Designing a minibinder against a thiol-disulfide isomerase

The target is a thiol-disulfide isomerase, or thioredoxin, from Actinomycetota.

Target sequence: MRRCLLGALAGALLLTGCTSGAGAADVADGREFRFVQGTPSGEVIPPAERAAAPEFGGETLDGAPFDSAELDGGIAVLNFWGSWCAPCRVESPQFQEVYAEVRDRGVRFLGVNVKDTDQLARAFEDSSGIEFPSLYDPRGEVALAFRDYPANAIPSTVVLDAQGRVAAVYTGAVQQEDLRAVLDLLMAEEG

Starting binder sequence: PEYDDFDPEDQYDGYEEFMKKYQDPELRKDYLPFFKDEDDFDEFAEEFEEDFEEFYEELLAEKNQ

Every structure and binding outcome here is predicted from modeled complexes, not measured.

Problem. Evaluate the effect of the binder substitutions Y3V and E58S on affinity.

Solution. Predicted affinity shows no discernible change. The starting design has no reliable placement on the target, and shrinking a loop aromatic while removing a charge from helix 3 does not supply one. The start remains the running best.

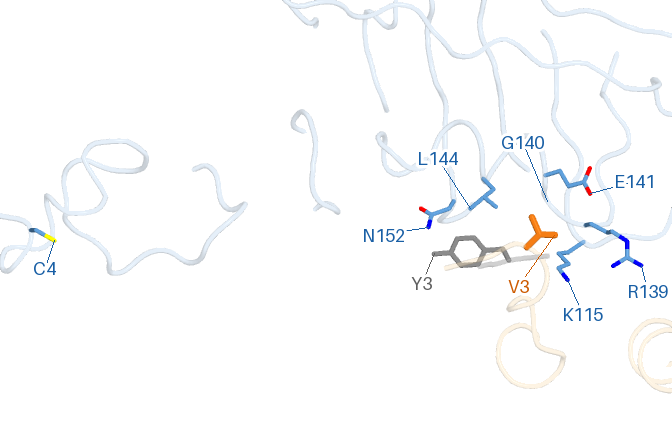
Y3V is shown with the old side chain gray, the new one orange, and target residues, including K115 and R139, blue. These views use one predicted model apiece and draw its polar contacts as dashes; the description keeps to bonds found in a majority of the models.

Problem. In deciding what to keep, should we expect the D4A, E58A mutant to bind worse than the running best?

Solution. No, it is predicted to bind far better, and becomes the running best. The binder now takes a defined position, yet neither alanine, in the opening loop or helix 3, touches the target consistently. Contacts do not explain the gain, though shedding charge may help this very acidic binder.

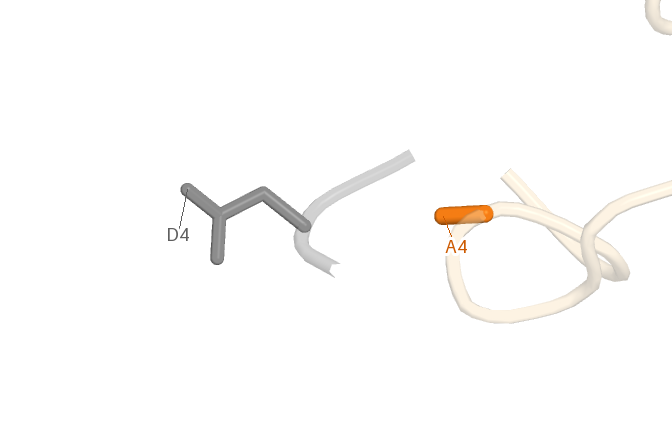
D4A is shown with the old binder laid onto the new pose and no target residue close enough to draw.

Problem. Do Y31M, F44L and F48L compromise binding relative to the running best?

Solution. Yes, predicted binding suffers severely. Binder Y31 in helix 2 rests on target V90; in helix 3, F44 covers target R89 and V90, and F48 meets target W84, A86 and R89. The mutant has no dependable placement, suggesting that this surface needs at least some of these broad rings.

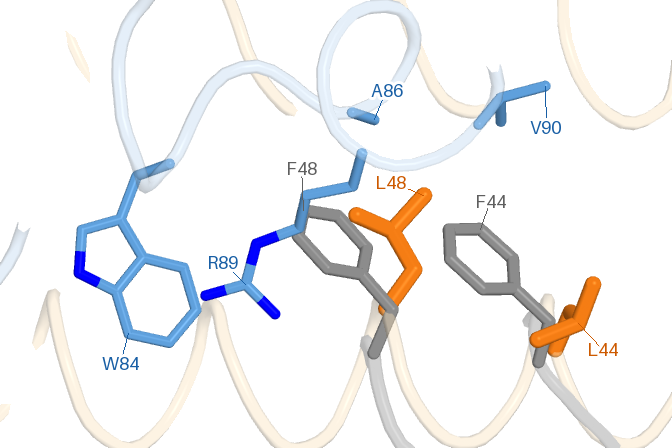
F48L and F44L are laid onto the earlier pose beside target W84, A86, R89 and V90.

Problem. Say what Y3F, Q11V and G14N do to the interaction.

Solution. They tighten the predicted interaction greatly, and all are carried forward. In helix 1, V11 packs against target W84, which glutamine only grazed. N14, replacing a glycine without lasting contacts, meets target W84 and C85 and hydrogen-bonds to the target backbone at I154. These gains plausibly outweigh the weakened contact of position 3 with target L120 and the lost packing of binder F6 on L120 and of binder D51 and F52 on W84. No single substitution can take the credit.

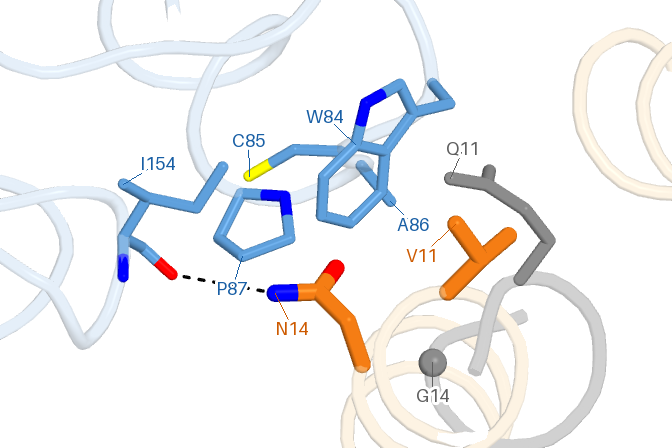
G14N and Q11V are shown with target W84, C85 and I154.

Problem. What is the expected affinity change for the F6G, V11Y, Y31K mutant?

Solution. A large decrease, with no settled binding position. Glycine removes the loop ring lying on target W84, D116 and T117, tyrosine may crowd W84 where valine fits, and lysine brings charge to the nonpolar target residues P87 and V90. Any of these could contribute.

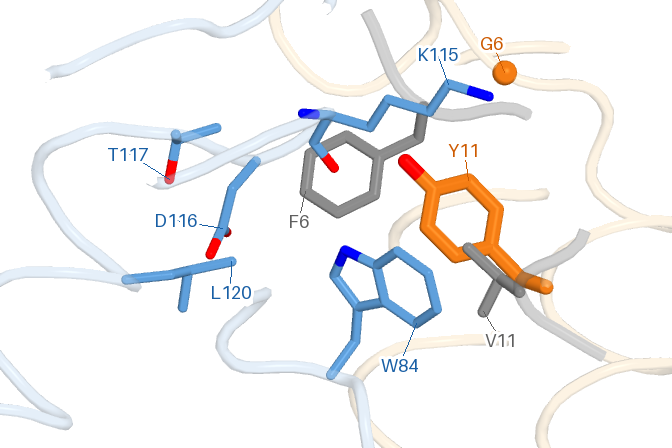
F6G and V11Y are laid onto the earlier pose near target W84, D116 and T117.

Problem. Can you tell whether V11I and N14L damage the interface?

Solution. Yes, predicted binding suffers badly, and the placement becomes uncertain. Leucine cannot reproduce the side-chain hydrogen bond from binder N14 to target I154, a likely cost, although the extra bulk of isoleucine against target W84 may also matter.

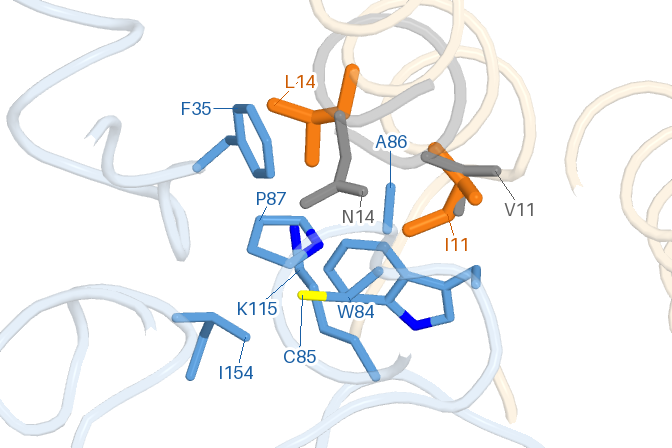
N14L and V11I are shown with target W84, C85 and I154.

Problem. Evaluate the effect of F6I and D51E on affinity.

Solution. Predicted affinity increases, making this the running best. Binder I6 keeps the packing on target W84 and D116 but gives up T117. In helix 3, D51 only brushed target R89, whereas the longer glutamate forms a salt bridge with it, a plausible source of the pair's gain.

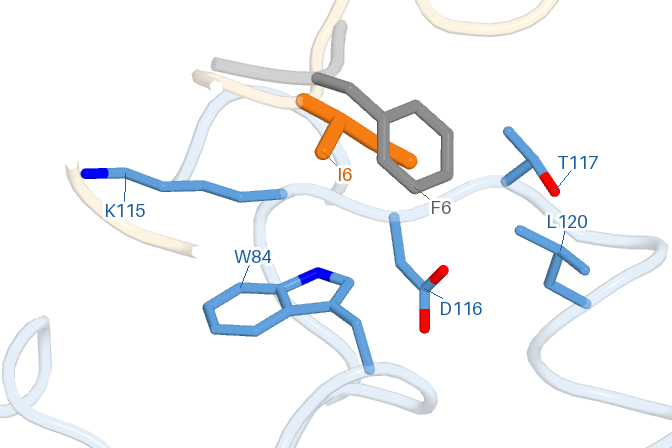
F6I is shown with target W84, D116 and T117.

Problem. Should the F18W, F35Y mutant bind worse than the running best?

Solution. Yes, far worse by prediction. Binder F18 in helix 1 sits on target A86 and P87, and loop residue F35 on target V90. The mutant docks nowhere convincingly, perhaps because these nonpolar spots cannot accommodate a larger ring or an added hydroxyl.

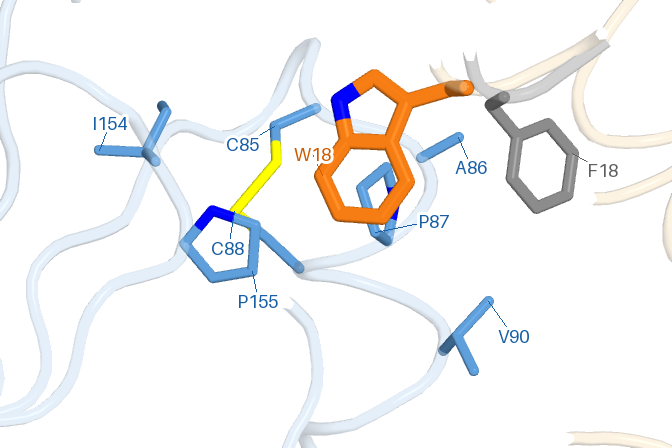
F18W is laid onto the earlier pose near target A86, P87 and V90.

Problem. Do E17S, F48L and F52I compromise binding?

Solution. Yes, heavily, according to the model, which no longer places the binder reliably. Beforehand, binder E17 has no stable contact and F52 only skims target W84, while F48 lies against target A86 and R89. Suspicion falls on F48L, now shared by two much weaker mutants, though neither isolates it.

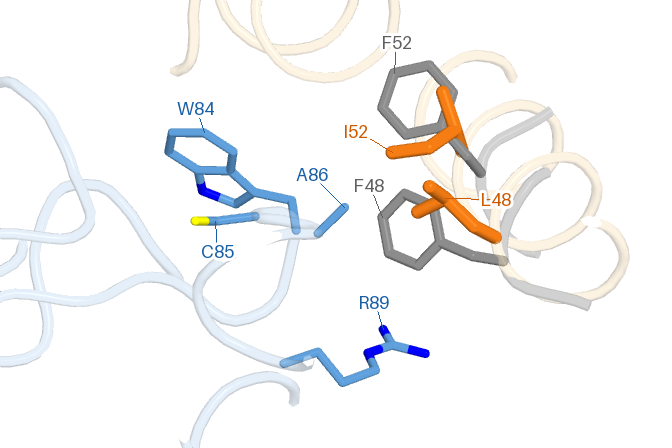
F48L and F52I are laid onto the earlier pose beside target W84, A86 and R89.

Problem. Say what F3W, E9A and F55E do to the interaction.

Solution. They loosen the predicted interaction greatly. F55 in helix 3 packs against target W84, but glutamate, presumably a poor partner for that ring, meets target A123 in a shifted pose. Neither W3 nor A9 holds a contact. Binder I6 and F52 gain packing, but binder D10 loses its salt bridge to target K115, while N14 leaves target C85 and P33 leaves target Q175.

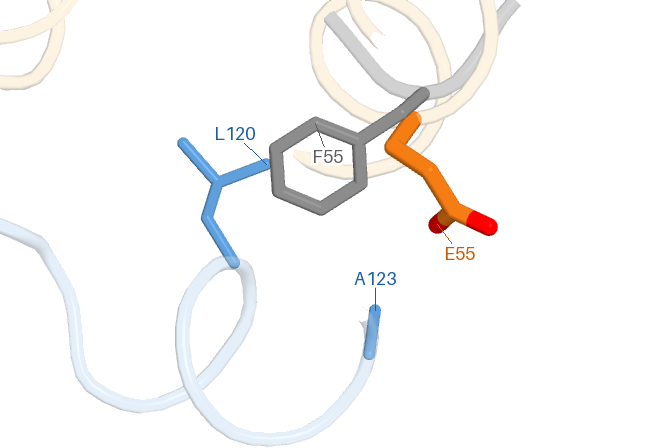
F55E is shown near target L120 and A123, with the old binder laid onto the new pose.

Problem. What is the expected affinity change for the F34Y, F52V mutant?

Solution. A large decrease. F34 in helix 2 nestles among target V90, E91, Q94, A173, V174 and Q175. Tyrosine adds hydrogen bonds to Q94 and A173 but loses E91, and the pose shifts, parting binder Y31 from target P87 and binder P33 from Q175. Position 52 still only grazes target W84. The new bonds apparently cannot repay the disturbed packing.

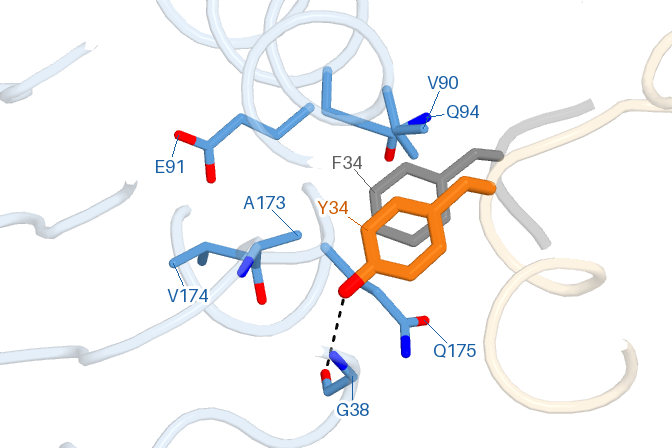
F34Y is shown with target V90, E91, Q94 and A173.

Problem. Can you tell whether D5W, D13Q and Y31V damage the interface?

Solution. Yes, predicted binding falls sharply. Tryptophan in the opening loop packs against target K115, P138 and R139 but forfeits the aspartate's salt bridge to R139. Valine at 31 no longer reaches target P87 and V90, and binder F34 loses target E91. Position 13 stays uninvolved, so the other two substitutions are likelier causes.

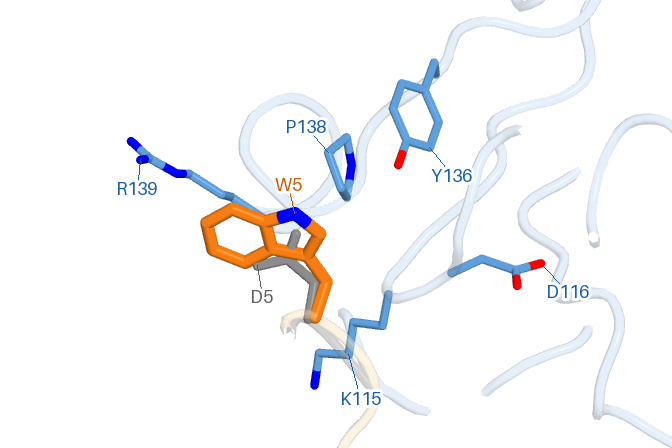
D5W is shown with target K115, P138 and R139.

Problem. Evaluate the effect of F44H and F48W on affinity.

Solution. Predicted affinity decreases greatly. The more polar histidine abandons target R89 and V90, while tryptophan keeps R89 and trades target A86 for V90. Binder I6 gains target T117, and binder F34 loses target E91. A bigger ring seemingly cannot stand in for two well-placed phenylalanines.

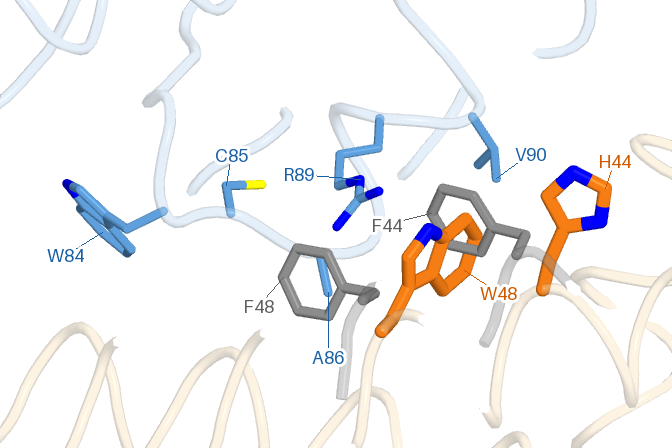
F48W and F44H are shown with target A86, R89 and V90.

Problem. Should we expect the D13E, F55Y mutant to bind worse than the running best?

Solution. Yes, it is predicted to bind far worse, and the contacts do not say why. Position 13 remains unengaged, Y55 keeps target W84 and adds L120, and binder D5 and I6 gain packing. Burying the new hydroxyl might carry a cost.

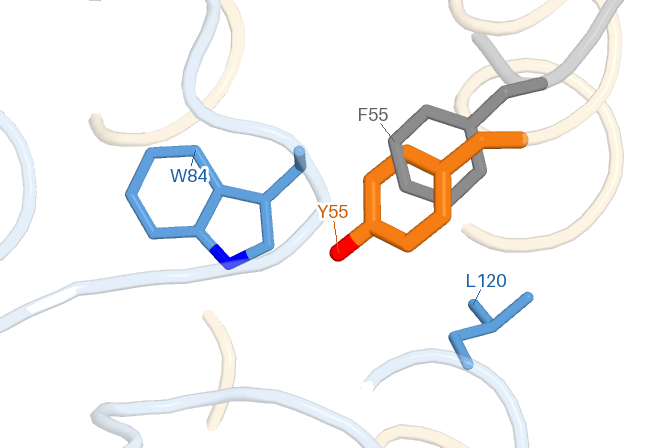
F55Y is shown with target W84 and L120.

Problem. Do E2D and F34M compromise binding relative to the running best?

Solution. Yes, predicted binding weakens. Either acid at loop position 2 merely brushes target T117. Methionine keeps the phenylalanine's partners except target E91, so a flexible chain may fill this site less well than a flat ring.

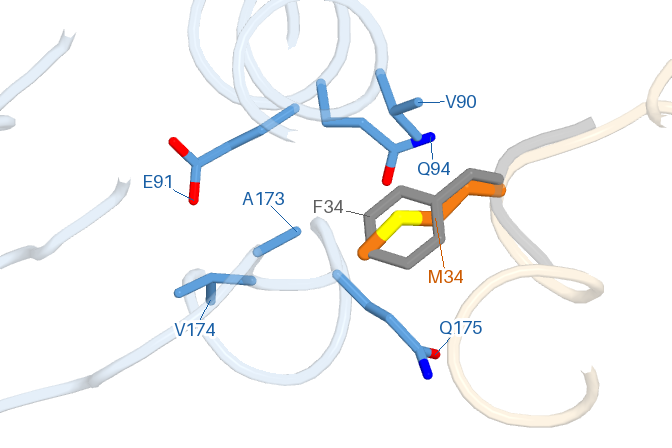
F34M is shown with target V90, E91, Q94 and V174.

The overall best design carries Y3F, D4A, F6I, Q11V, G14N, D51E and E58A. It has a confidently modeled interface and is predicted to bind far better than the start.

Final binder sequence: PEFADIDPEDVYDNYEEFMKKYQDPELRKDYLPFFKDEDDFDEFAEEFEEEFEEFYEALLAEKNQ

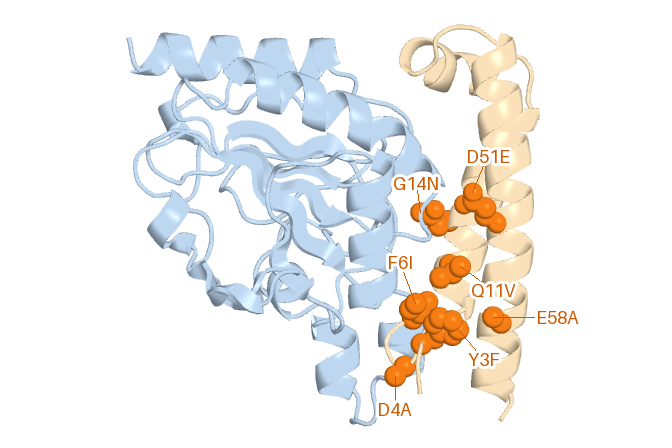
The final complex shows the target pale blue, the binder pale orange, and side chains that differ from the start as orange spheres.

The predictions favor a binder that surrounds target W84 with nonpolar I6, V11 and F55, and places asparagine at 14 to reach the target backbone at I154. They favor phenylalanine at 18, 34, 35, 44 and 48 and tyrosine at 31, covering the target helix from A86 to Q94, with binder P33 and F34 also reaching target Q175. Acidic binder residues D5, D10 and E51 pair with target R139, K115 and R89 respectively, while alanines are preferred to the original acids at 4 and 58, taken together.

Because substitutions come in groups, these preferences are inferences. With that caution, the predictions argue against shrinking, enlarging or adding polarity to the rings on that helix or at 55, and against trading a salt bridge or backbone hydrogen bond for hydrophobic bulk.